Engineer: The target is a putative gamma-glutamylcyclotransferase from Periconia.

Target sequence: MGAQPHTAFFYGTLMSPTVLALALQAPKSKDLNPTPAVLPAYTRRRVQNAAYPAIIPSTSSHSVQGMLISGLSDADIKALDRFEGDEYQRVEVKVRVVSSLSSASSQSAEGEGEEVEAETYIWIAGEDHLEDEEWDFERFVKEEMGGFLAGEGL

Starting minibinder: NSYNFSEEDIERAEEIFKAMMRRRKEEGMTMTEFLEEFLETLQSIKESGKEELAEALLEILFKFLKN

Backbone model:
Amino acid sequence: MGAQPHTAFFYGTLMSPTVLALALQAPKSKDLNPTPAVLPAYTRRRVQNAAYPAIIPSTSSHSVQGMLISGLSDADIKALDRFEGDEYQRVEVKVRVVSSLSSASSQSAEGEGEEVEAETYIWIAGEDHLEDEEWDFERFVKEEMGGFLAGEGL
Amino acid sequence: NSYNFSEEDIERAEEIFKAMMRRRKEEGMTMTEFLEEFLETLQSIKESGKEELAEALLEILFKFLKN
Repeated sequence: MGAQPHTAFFYGTLMSPTVLALALQAPKSKDLNPTPAVLPAYTRRRVQNAAYPAIIPSTSSHSVQGMLISGLSDADIKALDRFEGDEYQRVEVKVRVVSSLSSASSQSAEGEGEEVEAETYIWIAGEDHLEDEEWDFERFVKEEMGGFLAGEGL
Repeated sequence: NSYNFSEEDIERAEEIFKAMMRRRKEEGMTMTEFLEEFLETLQSIKESGKEELAEALLEILFKFLKN
């Protein structure tokens, strides 16, 4: 039985190709083509004293923008489970594909995107460890390492 | 404790990580720049045949970099 492909939805640090490569511990021989997508009825929060985010269920007025990655092997999923640890749970969700940032901001993207079944990682370590503040990917990629270590004693 | 590391590898990995963080903080590197050099360092350690050290180093990063 060969590898059966998985599709995952990433909304945080794994949207960085470098973070994904580290998490998968794989050479870039695999062609991973990210596709923008939106996960409805979830909200994304900053994790206290961390550089990474989490999502939790929310009302239909909230959604999370992220990326779909398909073609993931069973080994890739095991690596992602190790990377995420026990603060997250892998669950099945449905997301809507969007064509671009422009389309994501227009009504046509909301009404016309393909619905795709995917797996994602939701927070299970308690909402009291989450901030009310939204997590920002562009701030993450540009943050100086001093800020990354602010809450850590290494 | 999902991976079985020797104390020597843990201590060496911690030394490597701290040195990388200190140097990059002094240089004002962005997260992306740091992570790219981290990946290169990890690959170099694996190429030298020190797989367990590389895994210990990666585990340290994962404590601070999730989803």

Analyst: Every structure and outcome here is a computed prediction, and none rests on measured binding.

Engineer: Predict the outcome of the binder mutations F17->Y + F64->Q on complex formation.

Analyst: Complex formation is predicted to be strongly favoured, so this becomes the incumbent. In the binder's first helix, F17 rests on target L154, while tyrosine finds no lasting partner. In the third helix, F64 lies against target F148, E152 and L154, while glutamine only grazes target Y52. Losing contacts doesn't explain the gain, and neither mutation can take the credit alone.

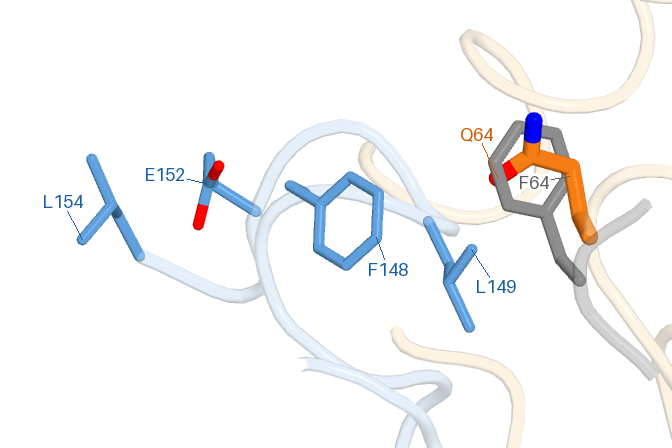
F64->Q near target F148, L149, E152 and L154, with the old side chain gray, the new one orange and target residues blue. In every panel, a dashed line is a polar contact in that particular model; a bond that most other predictions lack is treated as absent in the text.

Engineer: Could E55->D + K66->M cost the binder some of its grip?

Analyst: Yes, the predicted grip loosens sharply. Third-helix E55 forms a salt bridge with target R82, which the shorter aspartate hardly reaches. In the binder's tail, K66 lies against target Y52 and E84 and hydrogen-bonds to target T13 and the F83 backbone. Methionine merely rests on F83. Either loss of polar anchoring could be responsible.

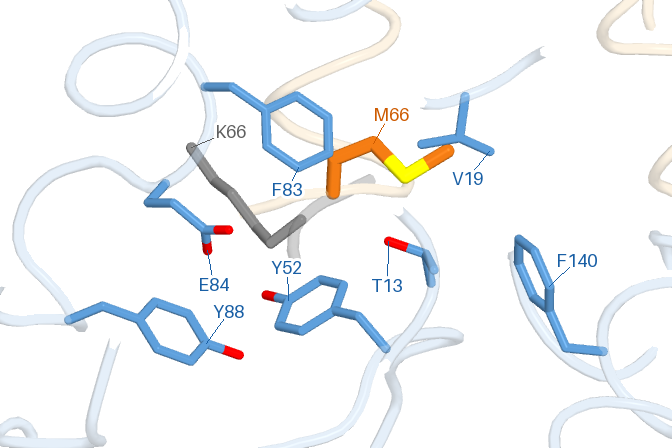
K66->M with target T13, Y52, F83 and E84.

Engineer: Does L42->I strengthen or weaken the complex?

Analyst: It strengthens the modelled complex and is carried forward. L42, in the binder's second helix, just brushes target L22, and isoleucine has no persistent target contact. The branched side chain may suit the binder's own packing, but the contacts offer no explanation.

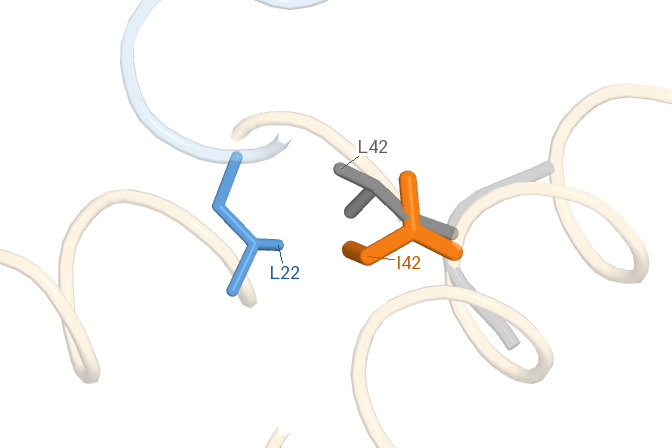
L42->I beside target L22.

Engineer: What is the forecast for L65->F + N67->Q?

Analyst: Complex formation is predicted to be heavily disfavoured. In the tail, L65 nestles among target T13, V19, F83 and F140. Phenylalanine leaves T13 and reaches target M145 and F148. The terminal N67 hydrogen-bonds to target Y11 and the Y121 backbone, and glutamine loses both bonds. The binder also shifts, suggesting that the enlarged tail fits poorly.

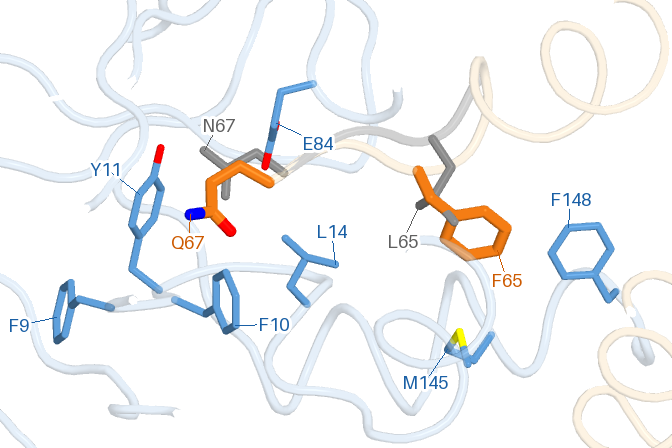
L65->F + N67->Q with target F10, Y11, E84, M145 and F148.

Engineer: Could E36->S + Q64->N loosen the binder's hold?

Analyst: Yes, the predicted hold is far weaker, with no reliable placement of the binder. In the incumbent, second-helix E36 hydrogen-bonds to target T18 and forms a salt bridge with target K28, while Q64 now rests on target L154. Both replacements are shorter and serine has no charge, so those partners may be out of reach.

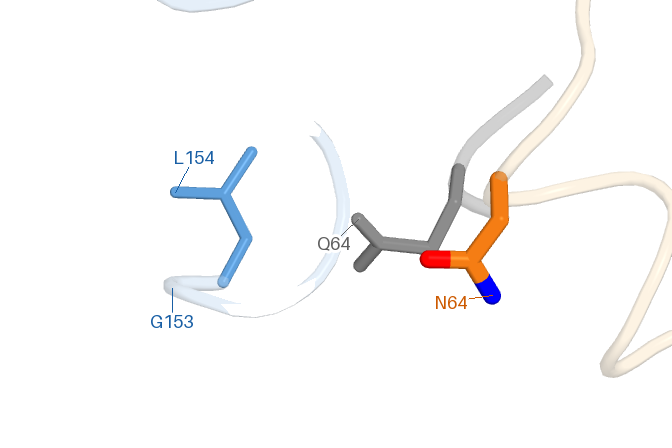
Q64->N near target G153 and L154.

Engineer: Is the complex stronger or weaker with M21->I + T32->E + I60->L?

Analyst: Stronger in the prediction, making this the incumbent. First-helix M21 lies on target L154, whereas isoleucine only skims that region. At the start of the second helix, glutamate keeps T32's backbone pairing with target V141, swapping a further hydrogen bond for packing against it. Neither residue at 60 steadily touches the target. Binder L39 also gains target T18, but no single mutation can be credited.

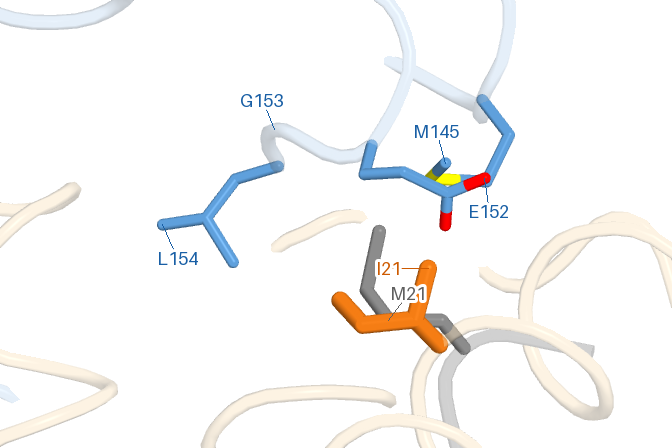
M21->I near target M145, G153 and L154.

Engineer: Predict how K66->L affects complex formation.

Analyst: It is predicted to be strongly disfavoured. Leucine abandons the lysine's hydrogen bonds and its place against target Y52, E84 and Y88. It turns to target V19, F83 and F140, while binder L65 loses target T13, V19 and F83. A hydrophobic residue here seems to compete for its neighbour's pocket, which could also fit the earlier methionine.

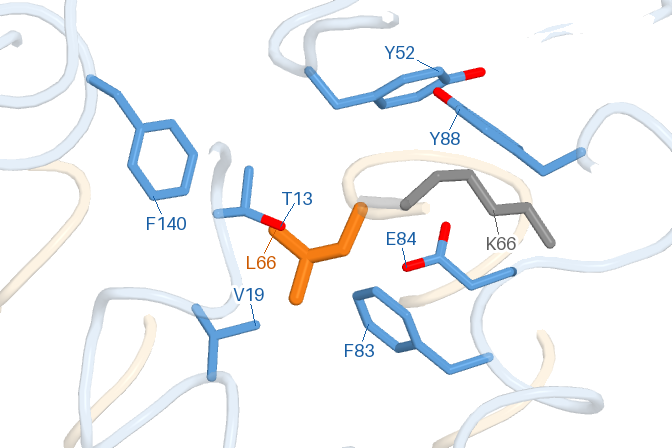
K66->L with target V19, Y52, F83, E84, Y88 and F140.

Engineer: Could K25->P + E36->H + F38->K cost some grip?

Analyst: Yes, the predicted loss is large, and no trustworthy arrangement emerges. Binder K25 normally rests on target M145, E36 holds target T18 and K28, and F38 grazes target L22. Proline can disrupt the first helix, histidine removes the negative charge, and lysine may disturb the binder's core. Their effects can't be separated.

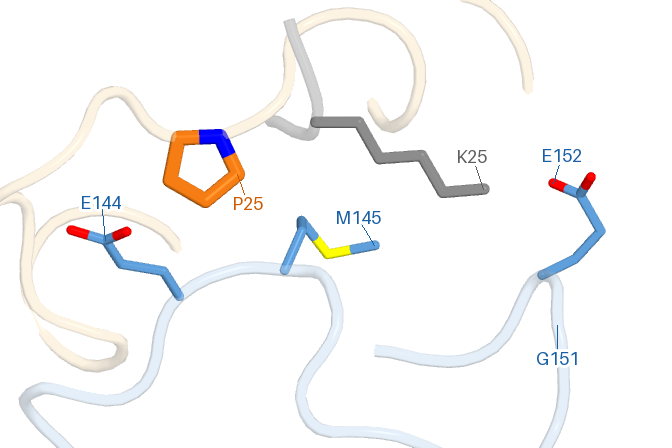
K25->P laid onto the earlier design's pose, near target E144 and M145.

Engineer: Does M29->N + E32->L + L65->T strengthen or weaken the complex?

Analyst: It greatly weakens the modelled complex, leaving the binder's position uncertain. Binder loop residue M29 only skirts target E143 to M145, and E32 sits against target V141. L65 fills the hydrophobic pocket by target V19, F83 and F140, where a small, polar threonine plausibly leaves a gap, though the other mutations may contribute.

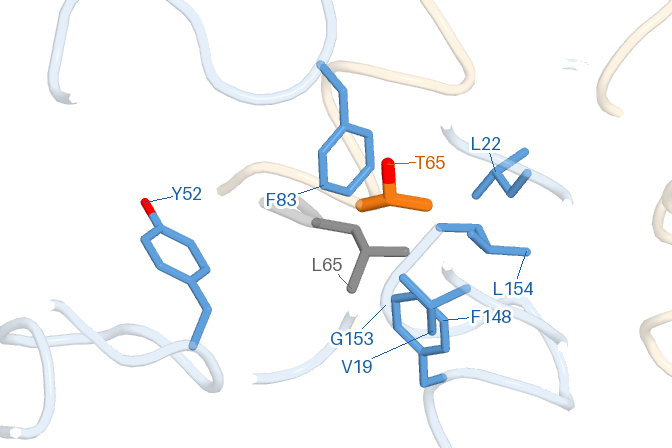
L65->T with target V19, L22, F83 and F148.

Engineer: What should R24->E do to complex formation?

Analyst: It is predicted to leave it about the same, so the incumbent stays. First-helix R24 hydrogen-bonds to the backbones of target E143 and L154 and lies on target M145. Glutamate only brushes target G146. New contacts may compensate: binder Y17 bonds to the target L149 backbone, and binder T30 and M31 meet target E143 and M145 respectively.

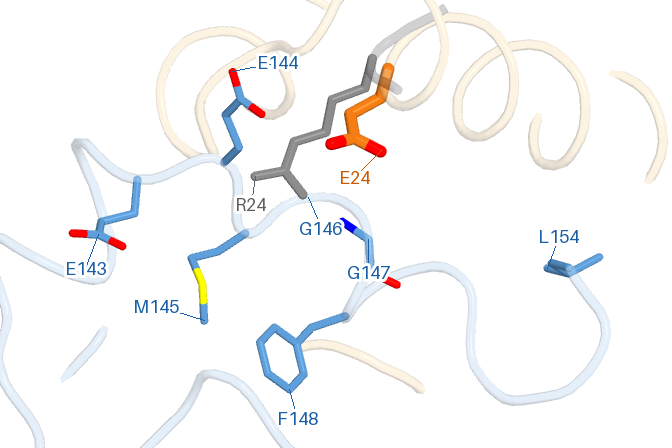
R24->E with target E143, M145, G146 and L154.

Engineer: Could N67->V loosen the grip?

Analyst: Yes, the predicted grip loosens greatly. Valine still sits among target Y11, E84 and Y88, and adds target P53. But it has no amide to bond with target Y11 and the Y121 backbone, and its backbone pairing moves from target T13 to G12. Glutamine loses those same side-chain bonds, suggesting that both polarity and length matter.

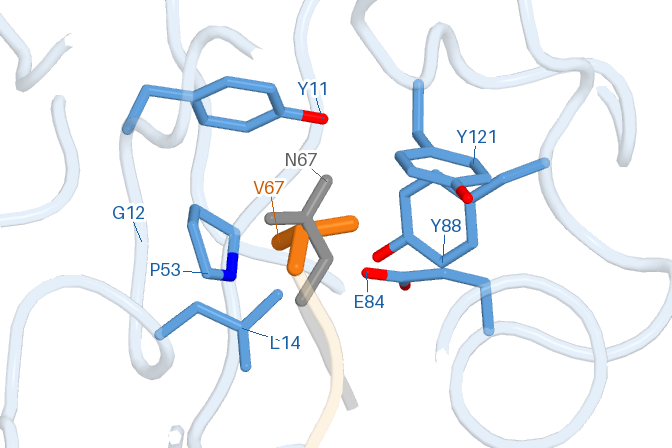
N67->V with target Y11, G12, P53, E84, Y88 and Y121.

Engineer: Does F62->A make the complex stronger or weaker?

Analyst: Much weaker, by prediction. The third-helix ring spans target L22 and F83, while alanine touches only F83. Binder L65 also loses target T13 and F83, so the ring probably both covers a hydrophobic patch and helps seat the tail.

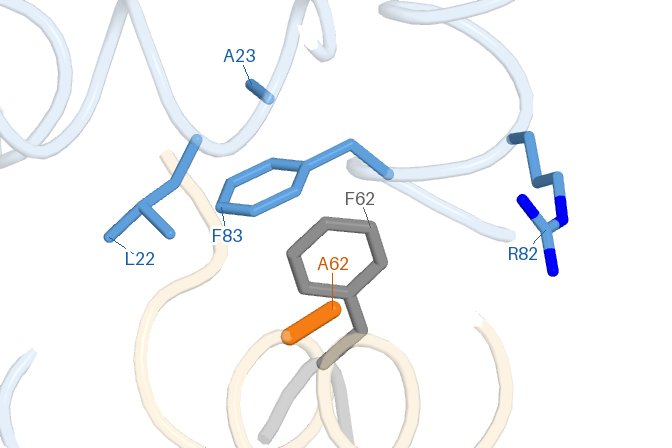
F62->A with target L22, A23, R82 and F83.

Engineer: Predict the outcome of M31->P + L39->T.

Analyst: Complex formation is predicted to be strongly disfavoured, with no dependable binding position. Both sites are in the second helix. M31 packs against target F140, V141, F148 and L154 and pairs with the target E143 backbone, while L39 covers target T18, A21, L22 and K28. Proline lacks a backbone hydrogen to donate, and threonine offers less hydrophobic surface, so either could matter.

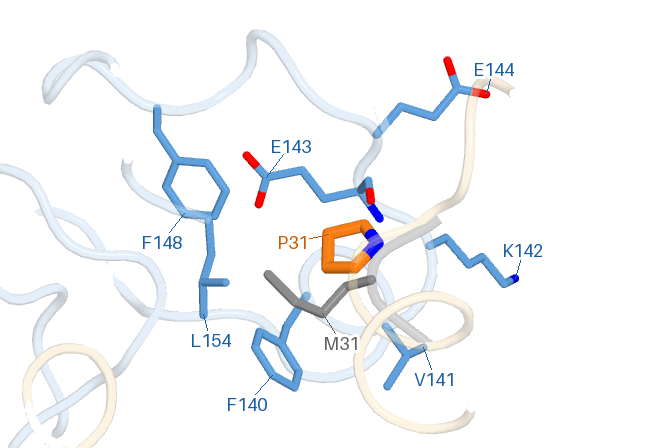
M31->P laid onto the earlier design's pose, with target F140, V141, E143, F148 and L154.

Engineer: Could L39->V cost the binder some of its hold?

Analyst: Yes, a great deal in the model. Valine keeps target L22 but loses T18, A21 and K28. Far away, binder K66 and N67 lose their bonds to the target F83 and Y121 backbones. Being hydrophobic is apparently not enough here without leucine's reach.

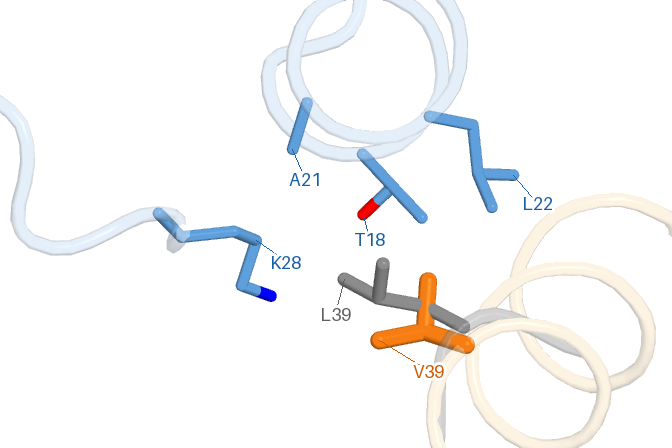
L39->V with target T18, A21, L22 and K28.

Engineer: Does E55->W + L58->A strengthen or weaken the complex?

Analyst: It weakens the predicted complex, though less severely than the previous step. Tryptophan lies against target Q25 and R82 but cannot form the salt bridge. One turn along, alanine scarcely reaches target Q25, where L58 rests. The added bulk seems not to repay the lost charge pairing and leucine contact.

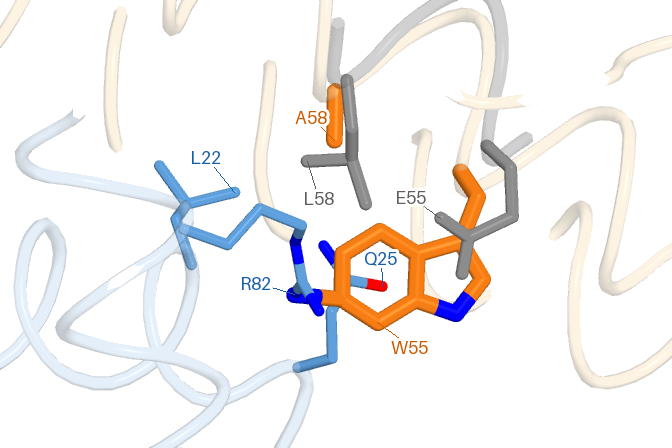
E55->W + L58->A with target L22, Q25 and R82.

Engineer: How does complex formation fare with R24->A + F62->R?

Analyst: It is predicted to be heavily disfavoured. Alanine gives up R24's hydrogen bonds and only grazes target L149. Arginine at 62 keeps target F83 but leaves L22 for the like-charged target R82. The binder shifts, and its M31 loses target F140 and V141. The earlier single mutations point to the missing ring as the likelier cause.

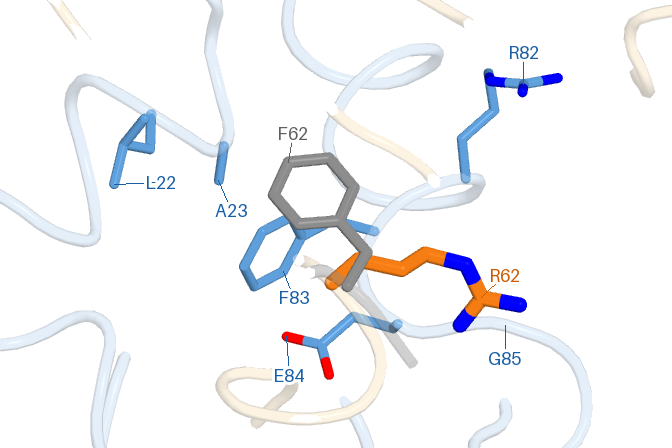
F62->R with target L22, R82 and F83.

Engineer: Could I42->P + N67->V loosen the grip?

Analyst: Yes, the predicted grip is far looser. I42 at most brushes target L22, and proline makes no lasting contact but may kink the second helix. Valine again forfeits the side-chain bonds to target Y11 and Y121. It is very costly alone, so proline's share is unclear.

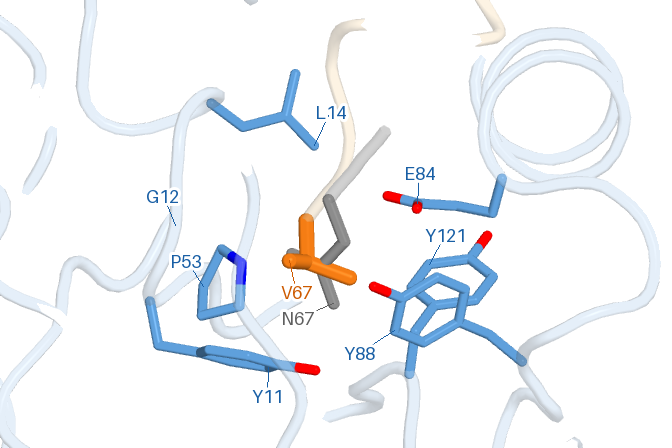
N67->V with target Y11, G12, P53, Y88 and Y121.

Engineer: Which design comes out best overall?

Analyst: The incumbent from step six, carrying F17->Y + M21->I + T32->E + L42->I + I60->L + F64->Q. It is predicted to bind far better than the start, with a confidently modelled interface.

Final sequence: NSYNFSEEDIERAEEIYKAMIRRRKEEGMTMEEFLEEFLETIQSIKESGKEELAEALLELLFKQLKN

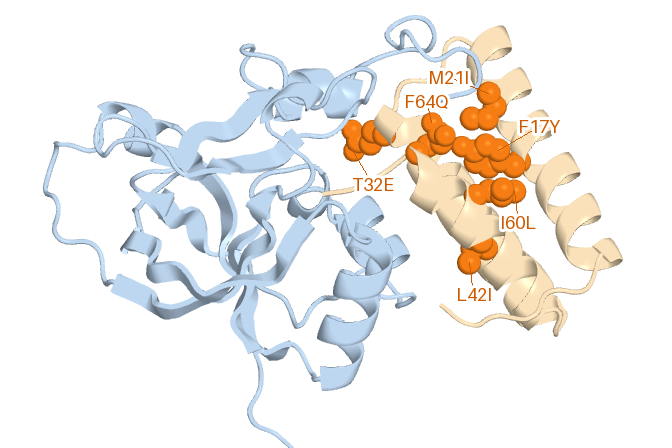
The final complex, with the target pale blue, the binder pale orange and side chains that differ from the start as orange spheres.

Engineer: So what does this target want from a binder?

Analyst: The predictions favour a hydrophobic face with a precisely fitted polar tail. Single mutations give the clearest evidence: leucine at binder 39 over target T18, A21 and L22, phenylalanine at 62 across target L22 and F83, lysine at 66 by target Y52 and E84, and asparagine at 67 bonding to target Y11 and Y121.

Combined mutations suggest, less firmly, keeping binder M31 against target F140 and F148, L65 in the pocket by target V19 and F83, and glutamates at 36 and 55 opposite target K28 and R82. Binder position 24 tolerates a charge reversal, and the predicted gains come from steps that leave all these anchors in place.

The predictions argue against shrinking the hydrophobic anchors, making 66 or 67 hydrophobic and, more tentatively, enlarging the tail residues or putting proline in the helices.